# Fitting a helix to a bacterial prolyl isomerase

How does a helix cover an oily surface that has charges and hydroxyl groups mixed into it? Burying hydrocarbon is generally favorable, but polar groups that lose their water need new partners. That is the problem facing an 86-residue minibinder at this site on a bacterial peptidyl-prolyl cis-trans isomerase. The structures here are predicted, and every change in binding comes from a computational model's assessment of them, not from measurement.

Target sequence: MVIVLIGLTAINENLSKKSETGHKHEEDQPAQAAEQPKDINRVPKKIDGKTVKLPSGLEYVDVNAGKGEKPKSGDIVVVHYTGWLTDGTQFDSSVGKDAFKFALGRGEVIKGWDEGLASMKVGGKRNLFIPAKLGYGAEGSGPIPPNAPLVFEVELLGIESSK

Starting binder: DEELRRRARRVEFDFMMSFASVELQARQSDDPEAVVEKAKRQAREMLNKLLEKAESPEEAEAVVEMEKEMIRQLRELLERIEEAAQ

Predicted structure:
Amino acid sequence: MVIVLIGLTAINENLSKKSETGHKHEEDQPAQAAEQPKDINRVPKKIDGKTVKLPSGLEYVDVNAGKGEKPKSGDIVVVHYTGWLTDGTQFDSSVGKDAFKFALGRGEVIKGWDEGLASMKVGGKRNLFIPAKLGYGAEGSGPIPPNAPLVFEVELLGIESSK
Amino acid sequence: DEELRRRARRVEFDFMMSFASVELQARQSDDPEAVVEKAKRQAREMLNKLLEKAESPEEAEAVVEMEKEMIRQLRELLERIEEAAQ
């Protein structure tokens, strides 16, 4: 996915410092996968007895609890993710591309992510069931419609200490 | 300004979350250019709000560069879709 590299370039006046990756990502996505019909069976589902429900309305299921370090608020976390609408539309994924990095708990991402990753451990994989109020709310965001619940599978790959 | 940097990272996140969906919509549309132009307009609106919060010429320039990069990514997306249609 080409978008992943845009994340630092517009604010990072030192693009030359990080231009040494030397590879392109826009050709990695299979064409057939990009045109796949909606498939509700591929969207992660809540599991009675395993789904954790938080007071905020966020719910999650741990696919793998992880064995590593638990991040602190403000840590730079490194993740892979896949996101779906509840109708089966996969709207983004970092899998097979560069991992995504952000400062946890700082509002750099939607509220459901900041809350949902806070209790993960490195090596963990978690399905997040995010009500619209913890996502993009009544306004939506671009192609994410108003009042859309979101489903994510997130894998916490690591923590970087460059705060 | 740390608050401006935080807001800018959030705009980048939101743009990233929407980009694959824009790509899917454009590939399925009878008018991919219209889909991409709408996405460009939305990106500009987000960045104009961010620009209003810039407190220095350096911050304003960073936001302008961010806009240019987002528009460039969307232009390249349209080009790839149009080349695939040939």

The binder meets the target mainly through its first helix, with some help from its third. Each candidate is made from and compared with the template, meaning the best design so far.

## The middle of the first helix

The first candidate, D14→F, is predicted to impair binding. The binder's aspartate lies against target Y136 and hydrogen-bonds to it. Phenylalanine is bulkier and cannot make that bond, which may explain why the model finds no reliable placement for the candidate.

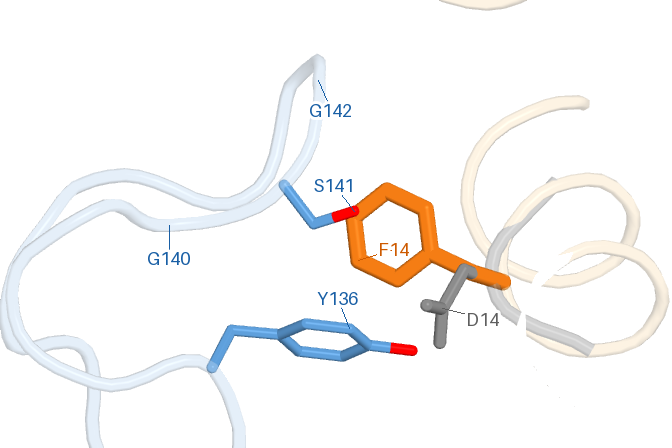
D14→F laid onto the template's pose near target Y136 and S141, with the old side chain gray, the new one orange and target residues blue. Only one of the repeated predictions is pictured each time, with dashes for its possible hydrogen bonds; the text follows the consensus of the predictions, so the two can differ.

F15→E also comes out behind in the prediction. The binder's ring rests on target I3, while the glutamate version has no dependable pose. A charge is plausibly a poor substitute in that hydrophobic contact.

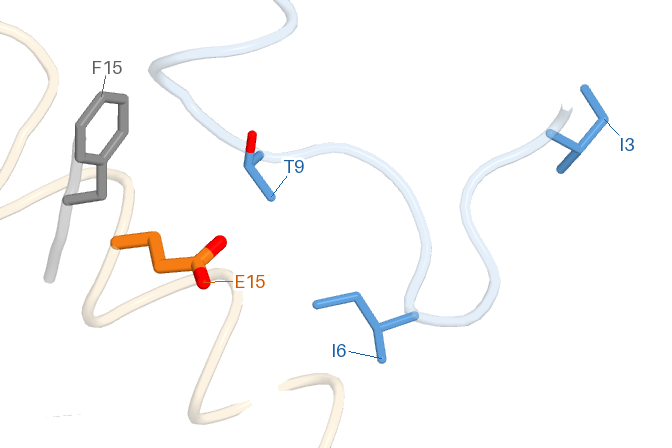
F15→E beside target I3, I6 and T9.

Together, R9→F and A20→N are predicted to improve binding, and they enter the template. Binder position 9 gives up a salt bridge to target E108, contact with L8 and hydrogen bonds to the G7 and K101 backbones. Its new ring sits against target F100, F102 and E108. Position 20 trades contact with target F91 for a hydrogen bond to D92. The binder shifts, and its M16 leaves target Y81. The gain could come from aromatic packing, the new polar bond or both.

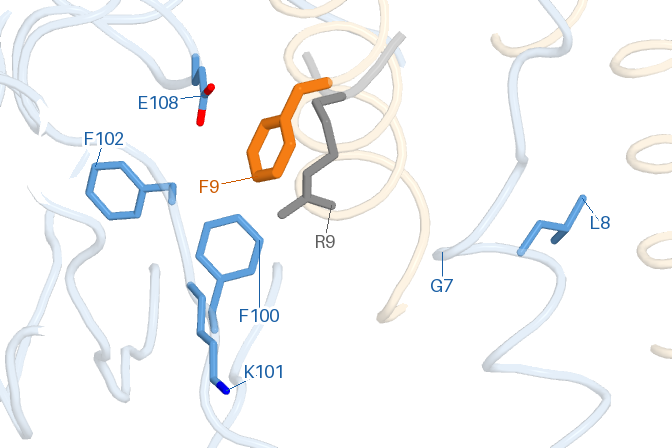
R9→F among target G7, L8, F100, K101, F102 and E108.

Pairing F13→W with E58→P puts the next candidate far behind in the prediction, without a trustworthy pose. Binder F13 nestles among target F100, V109, I110 and W113, whereas E58 only grazes target M1. Tryptophan may overfill the pocket, and proline may disrupt the third helix, but the effects cannot be separated.

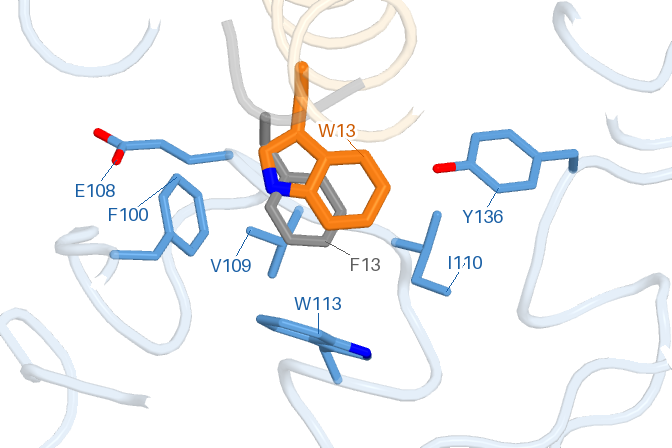
F13→W amid target F100, V109, I110 and W113.

## The edges of the interface

E58→L is predicted to improve binding and is carried forward. The pose moves, and this third-helix position goes from brushing target M1 to brushing I11. Such faint contacts do not explain the gain.

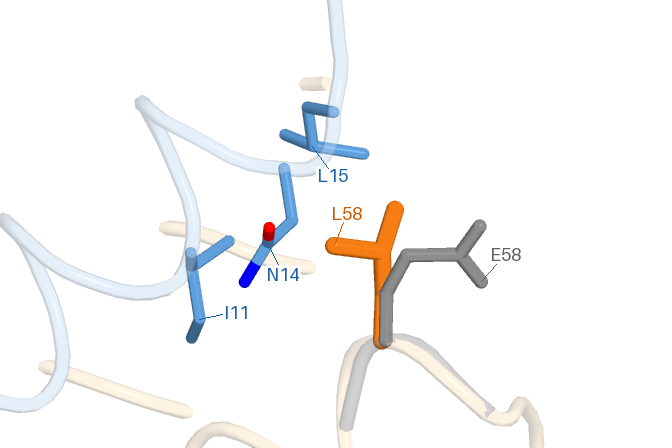
E58→L near target I11, N14 and L15, with the old binder laid onto the new pose.

Combining S18→Q and N20→F is predicted to impair binding severely. In the template, binder S18 hydrogen-bonds to the backbone and side chain of target S141 and touches P143, while binder N20 bonds to target D92. The candidate cannot be placed with confidence. Glutamine may be too long for serine's spot, and phenylalanine offers a carboxylate no hydrogen bond.

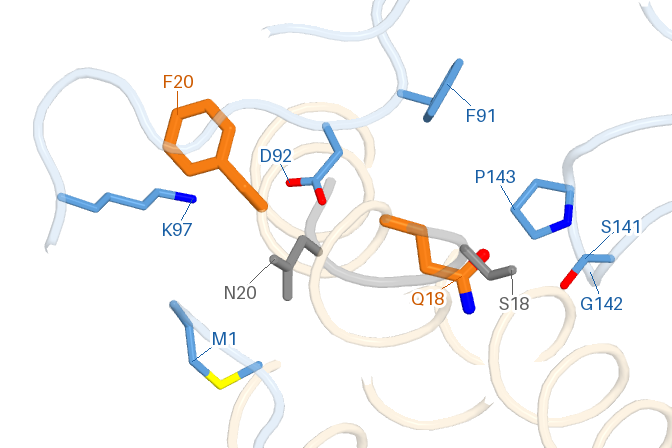
S18→Q and N20→F laid onto the template's pose near target F91, D92, S141 and P143.

## Around the target's V109 loop

R10→I comes out far behind in the prediction. The binder's arginine runs along target E108, V109 and I110 and hydrogen-bonds to the V109 backbone. No convincing pose emerges with isoleucine, probably because its short, branched side chain has neither the reach nor a hydrogen-bond donor.

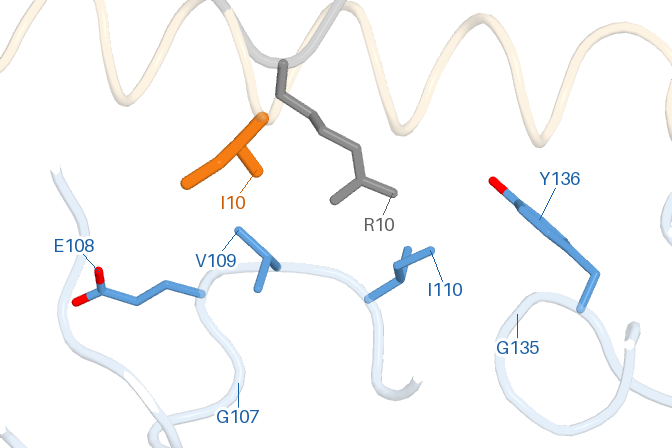
R10→I beside target E108, V109 and I110.

A large predicted impairment also follows R10→L with F15→V. The binding arrangement is again uncertain. Binder F15 has no consistent target partner in this template, so suspicion falls on leucine's inability to bond to target V109, though valine could also weaken the helix.

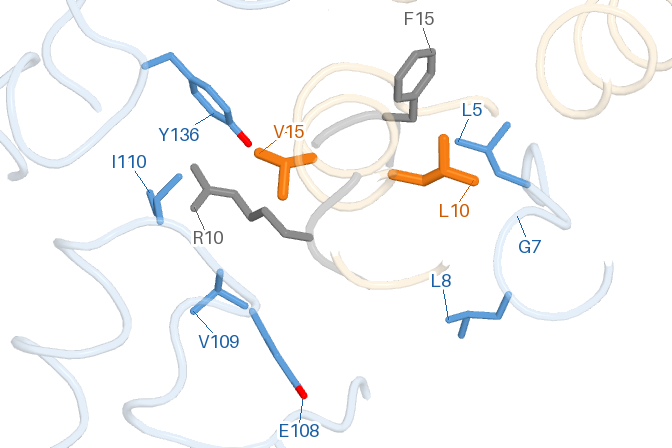
R10→L and F15→V laid onto the template's pose near target L8, E108, V109 and I110.

F13→R is predicted to impair binding greatly, leaving no credible pose. The phenylalanine's neighbors on the target, F100, V109, I110 and W113, are all hydrophobic, and burying a charge among them is likely to be costly.

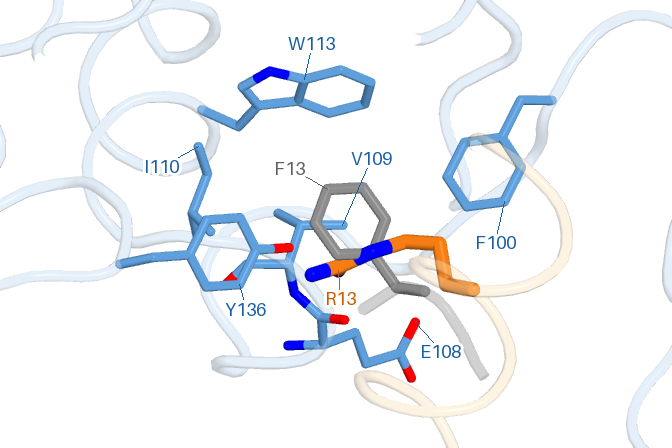
F13→R laid onto the template's pose among target F100, V109, I110 and W113.

With R10→L and D14→N, the candidate falls far behind in the prediction and has no settled placement. The template's hydrogen bonds to target V109 and Y136 are both at stake. Asparagine keeps aspartate's shape without its charge, but its own effect is unknown, since R10→L could account for the loss.

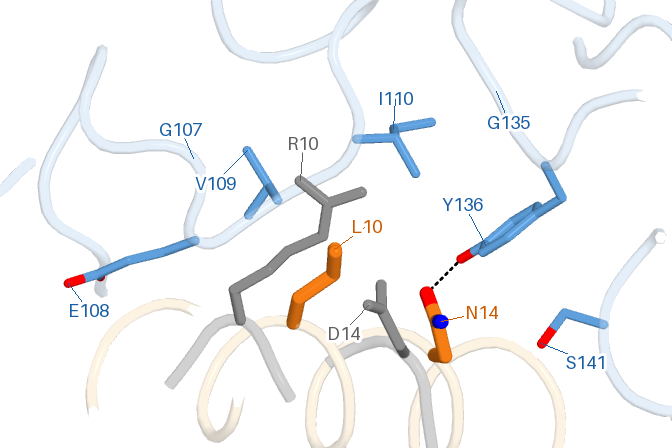
R10→L and D14→N near target V109, I110 and Y136.

## The third helix and the target's F91 patch

E65→M with Q73→Y leaves predicted binding about the same, so the template stays. The pose shifts, but binder position 65 has no lasting contact before or after, and position 73 loses only a light touch on target M1 through V4. Neither new side chain appears to find a surface to cover.

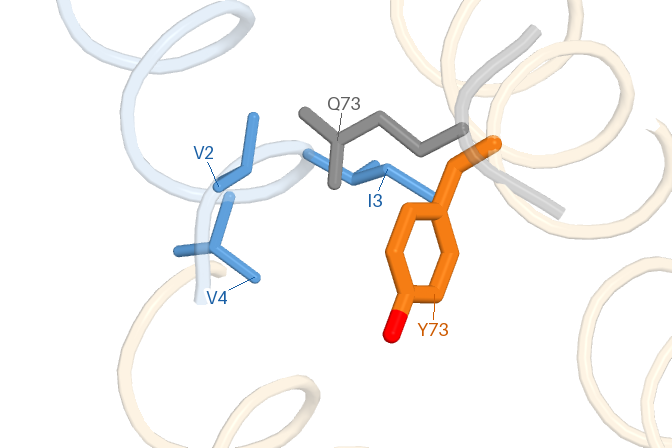
Q73→Y near target V2, I3 and V4.

Back on the first helix, S21→G comes out ahead in the prediction and joins the template. Serine leans on target F91 and hydrogen-bonds to its backbone, while glycine makes a backbone-to-backbone bond with it. Removing the side chain may let the main chains approach more closely, although in the shifted pose binder S18 loses contact with target P143.

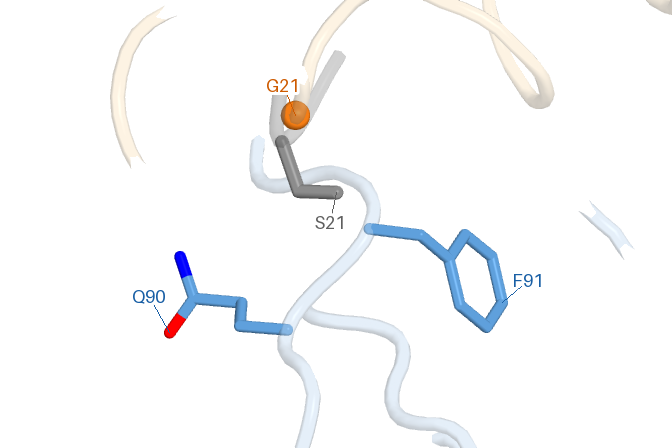
S21→G beside target Q90 and F91, with the old binder laid onto the new pose.

M16→R and G21→L together are predicted to improve binding, and both are kept. Methionine touches target I11 and F100. Arginine retains the F100 contact while adding a hydrogen bond to target Y81 and a salt bridge to D92, a good match for a long side chain with a charged tip. Leucine exchanges glycine's backbone bond for hydrophobic contact with target F91, P143 and I144.

As the pose adjusts, binder S18 and V22 settle against target P143. S18 loses its bonds to target S141, and binder R6 leaves target E108. Either change, or both, could drive the net gain.

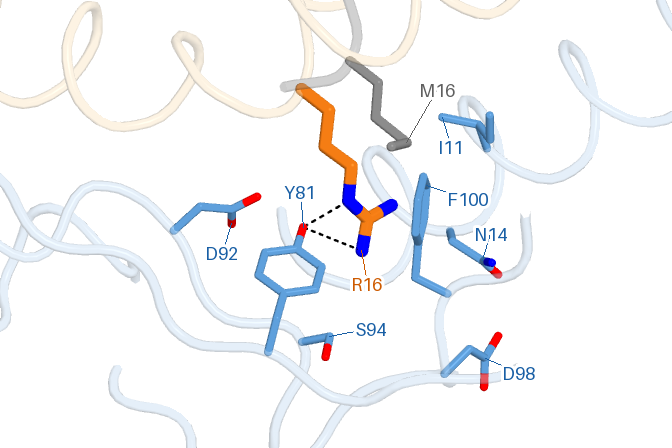
M16→R with target I11, Y81, D92 and F100.

L21→S plus A62→F comes out far behind in the prediction. Serine still touches target F91 but misses P143 and I144, while the new phenylalanine gives position 62 a contact with target I3. The binder moves: S18 and V22 leave target P143, S18 regains its bonds to target S141, and M17 meets target Y136. These additions apparently cannot replace the lost hydrophobic cover, though A62→F may share the blame.

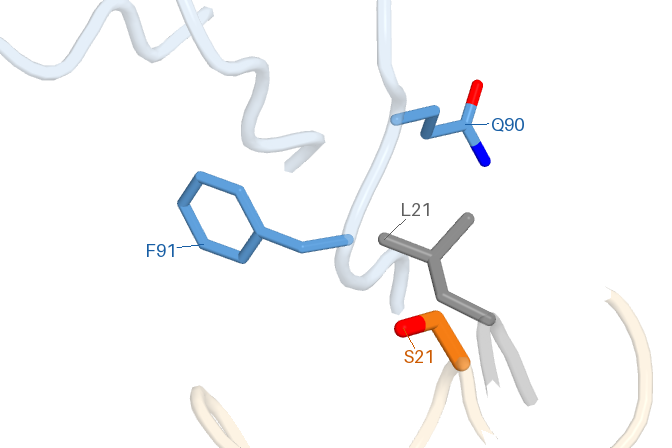
L21→S beside target Q90 and F91, with the old binder laid onto the new pose.

## Polar positions in and around the interface

Predicted binding holds roughly level with F9→R and E12→A, and neither is adopted. In a shifted pose, arginine recovers the salt bridge to target E108 at the cost of the ring's contacts with F100 and F102. Binder position 12 has no stable partner either way. The result suggests that a salt bridge and aromatic packing can serve comparably at position 9.

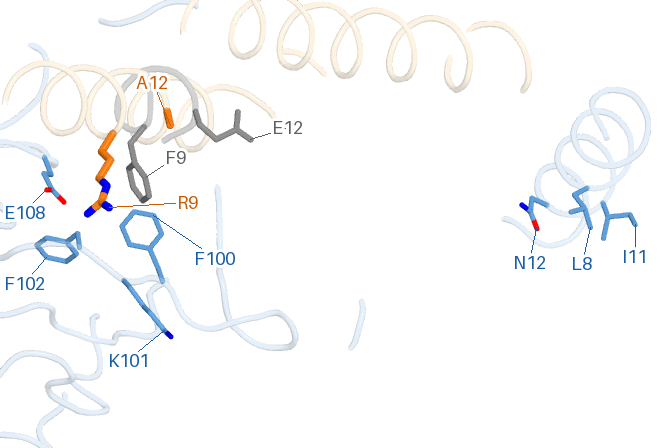
F9→R and E12→A near target I11, F100, F102 and E108.

D14→S is predicted to impair binding sharply. Serine still touches target Y136 but no longer hydrogen-bonds to it, and a new contact between binder Q42 and target G142 does not compensate. As with D14→F, the likely lesson is that aspartate's bond to the tyrosine matters.

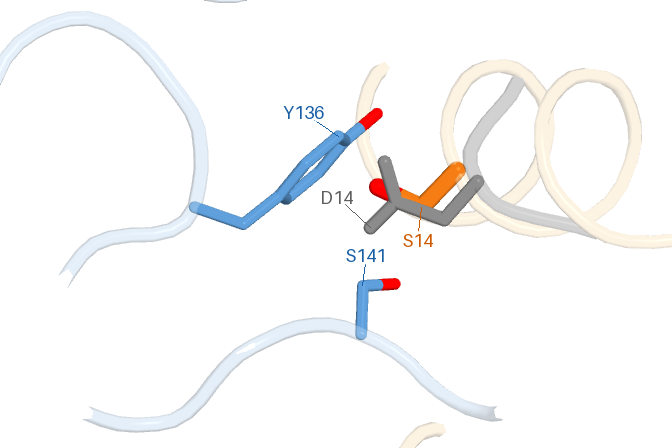
D14→S beside target Y136 and S141.

D30→G makes little difference in the prediction, leaving the template unchanged. Neither residue in this binder loop holds on to the target. Elsewhere, binder L4, A62 and E69 pick up contacts with target I3, V4 and I11, respectively, to no evident benefit.

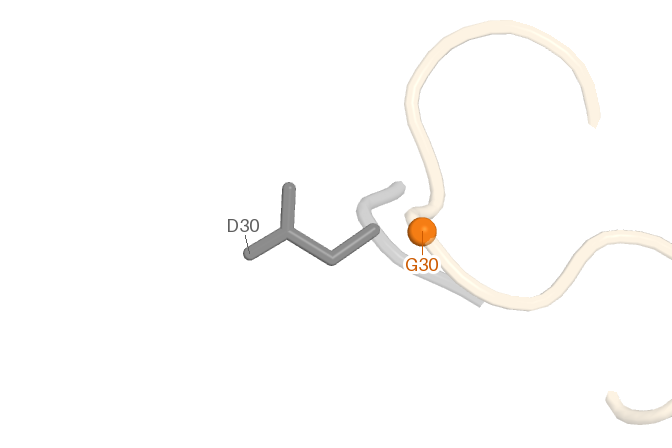
D30→G, with no target residue close enough to be drawn.

## The interface as a whole

The best design carries R9→F, M16→R, A20→N, S21→L (by way of glycine) and E58→L. It comes out far ahead of the starting binder in the prediction, with a confidently modelled interface.

Final binder: DEELRRRAFRVEFDFRMSFNLVELQARQSDDPEAVVEKAKRQAREMLNKLLEKAESPLEAEAVVEMEKEMIRQLRELLERIEEAAQ

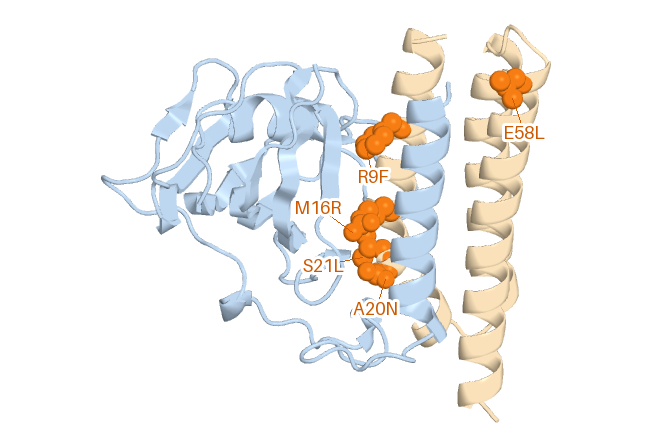
The final complex, with the target pale blue, the binder pale orange and side chains that differ from the start as orange spheres.

The predictions favor a first helix that holds on to R10 for the target's V109 backbone, F13 for the hydrophobic pocket around W113, and D14 for a hydrogen bond to Y136. Beside them, binder M17 covers target Y81, F91 and F152, though no candidate tests it.

Paired changes also support arginine at binder position 16 and asparagine at 20, both partners for target D92, and leucine at 21 to cover target F91, P143 and I144. Glycine also beats serine at 21, so bulk is not the only option there. Position 9 appears to accept phenylalanine or arginine, and leucine is favored at 58 for unclear reasons.

The predictions argue against hydrophobic replacements for R10, a charge at 13 and any loss of D14's hydrogen bond. More tentatively, they discourage extra bulk at 13, 18 and 20, and they show little reward for added contacts with the target's N-terminal segment.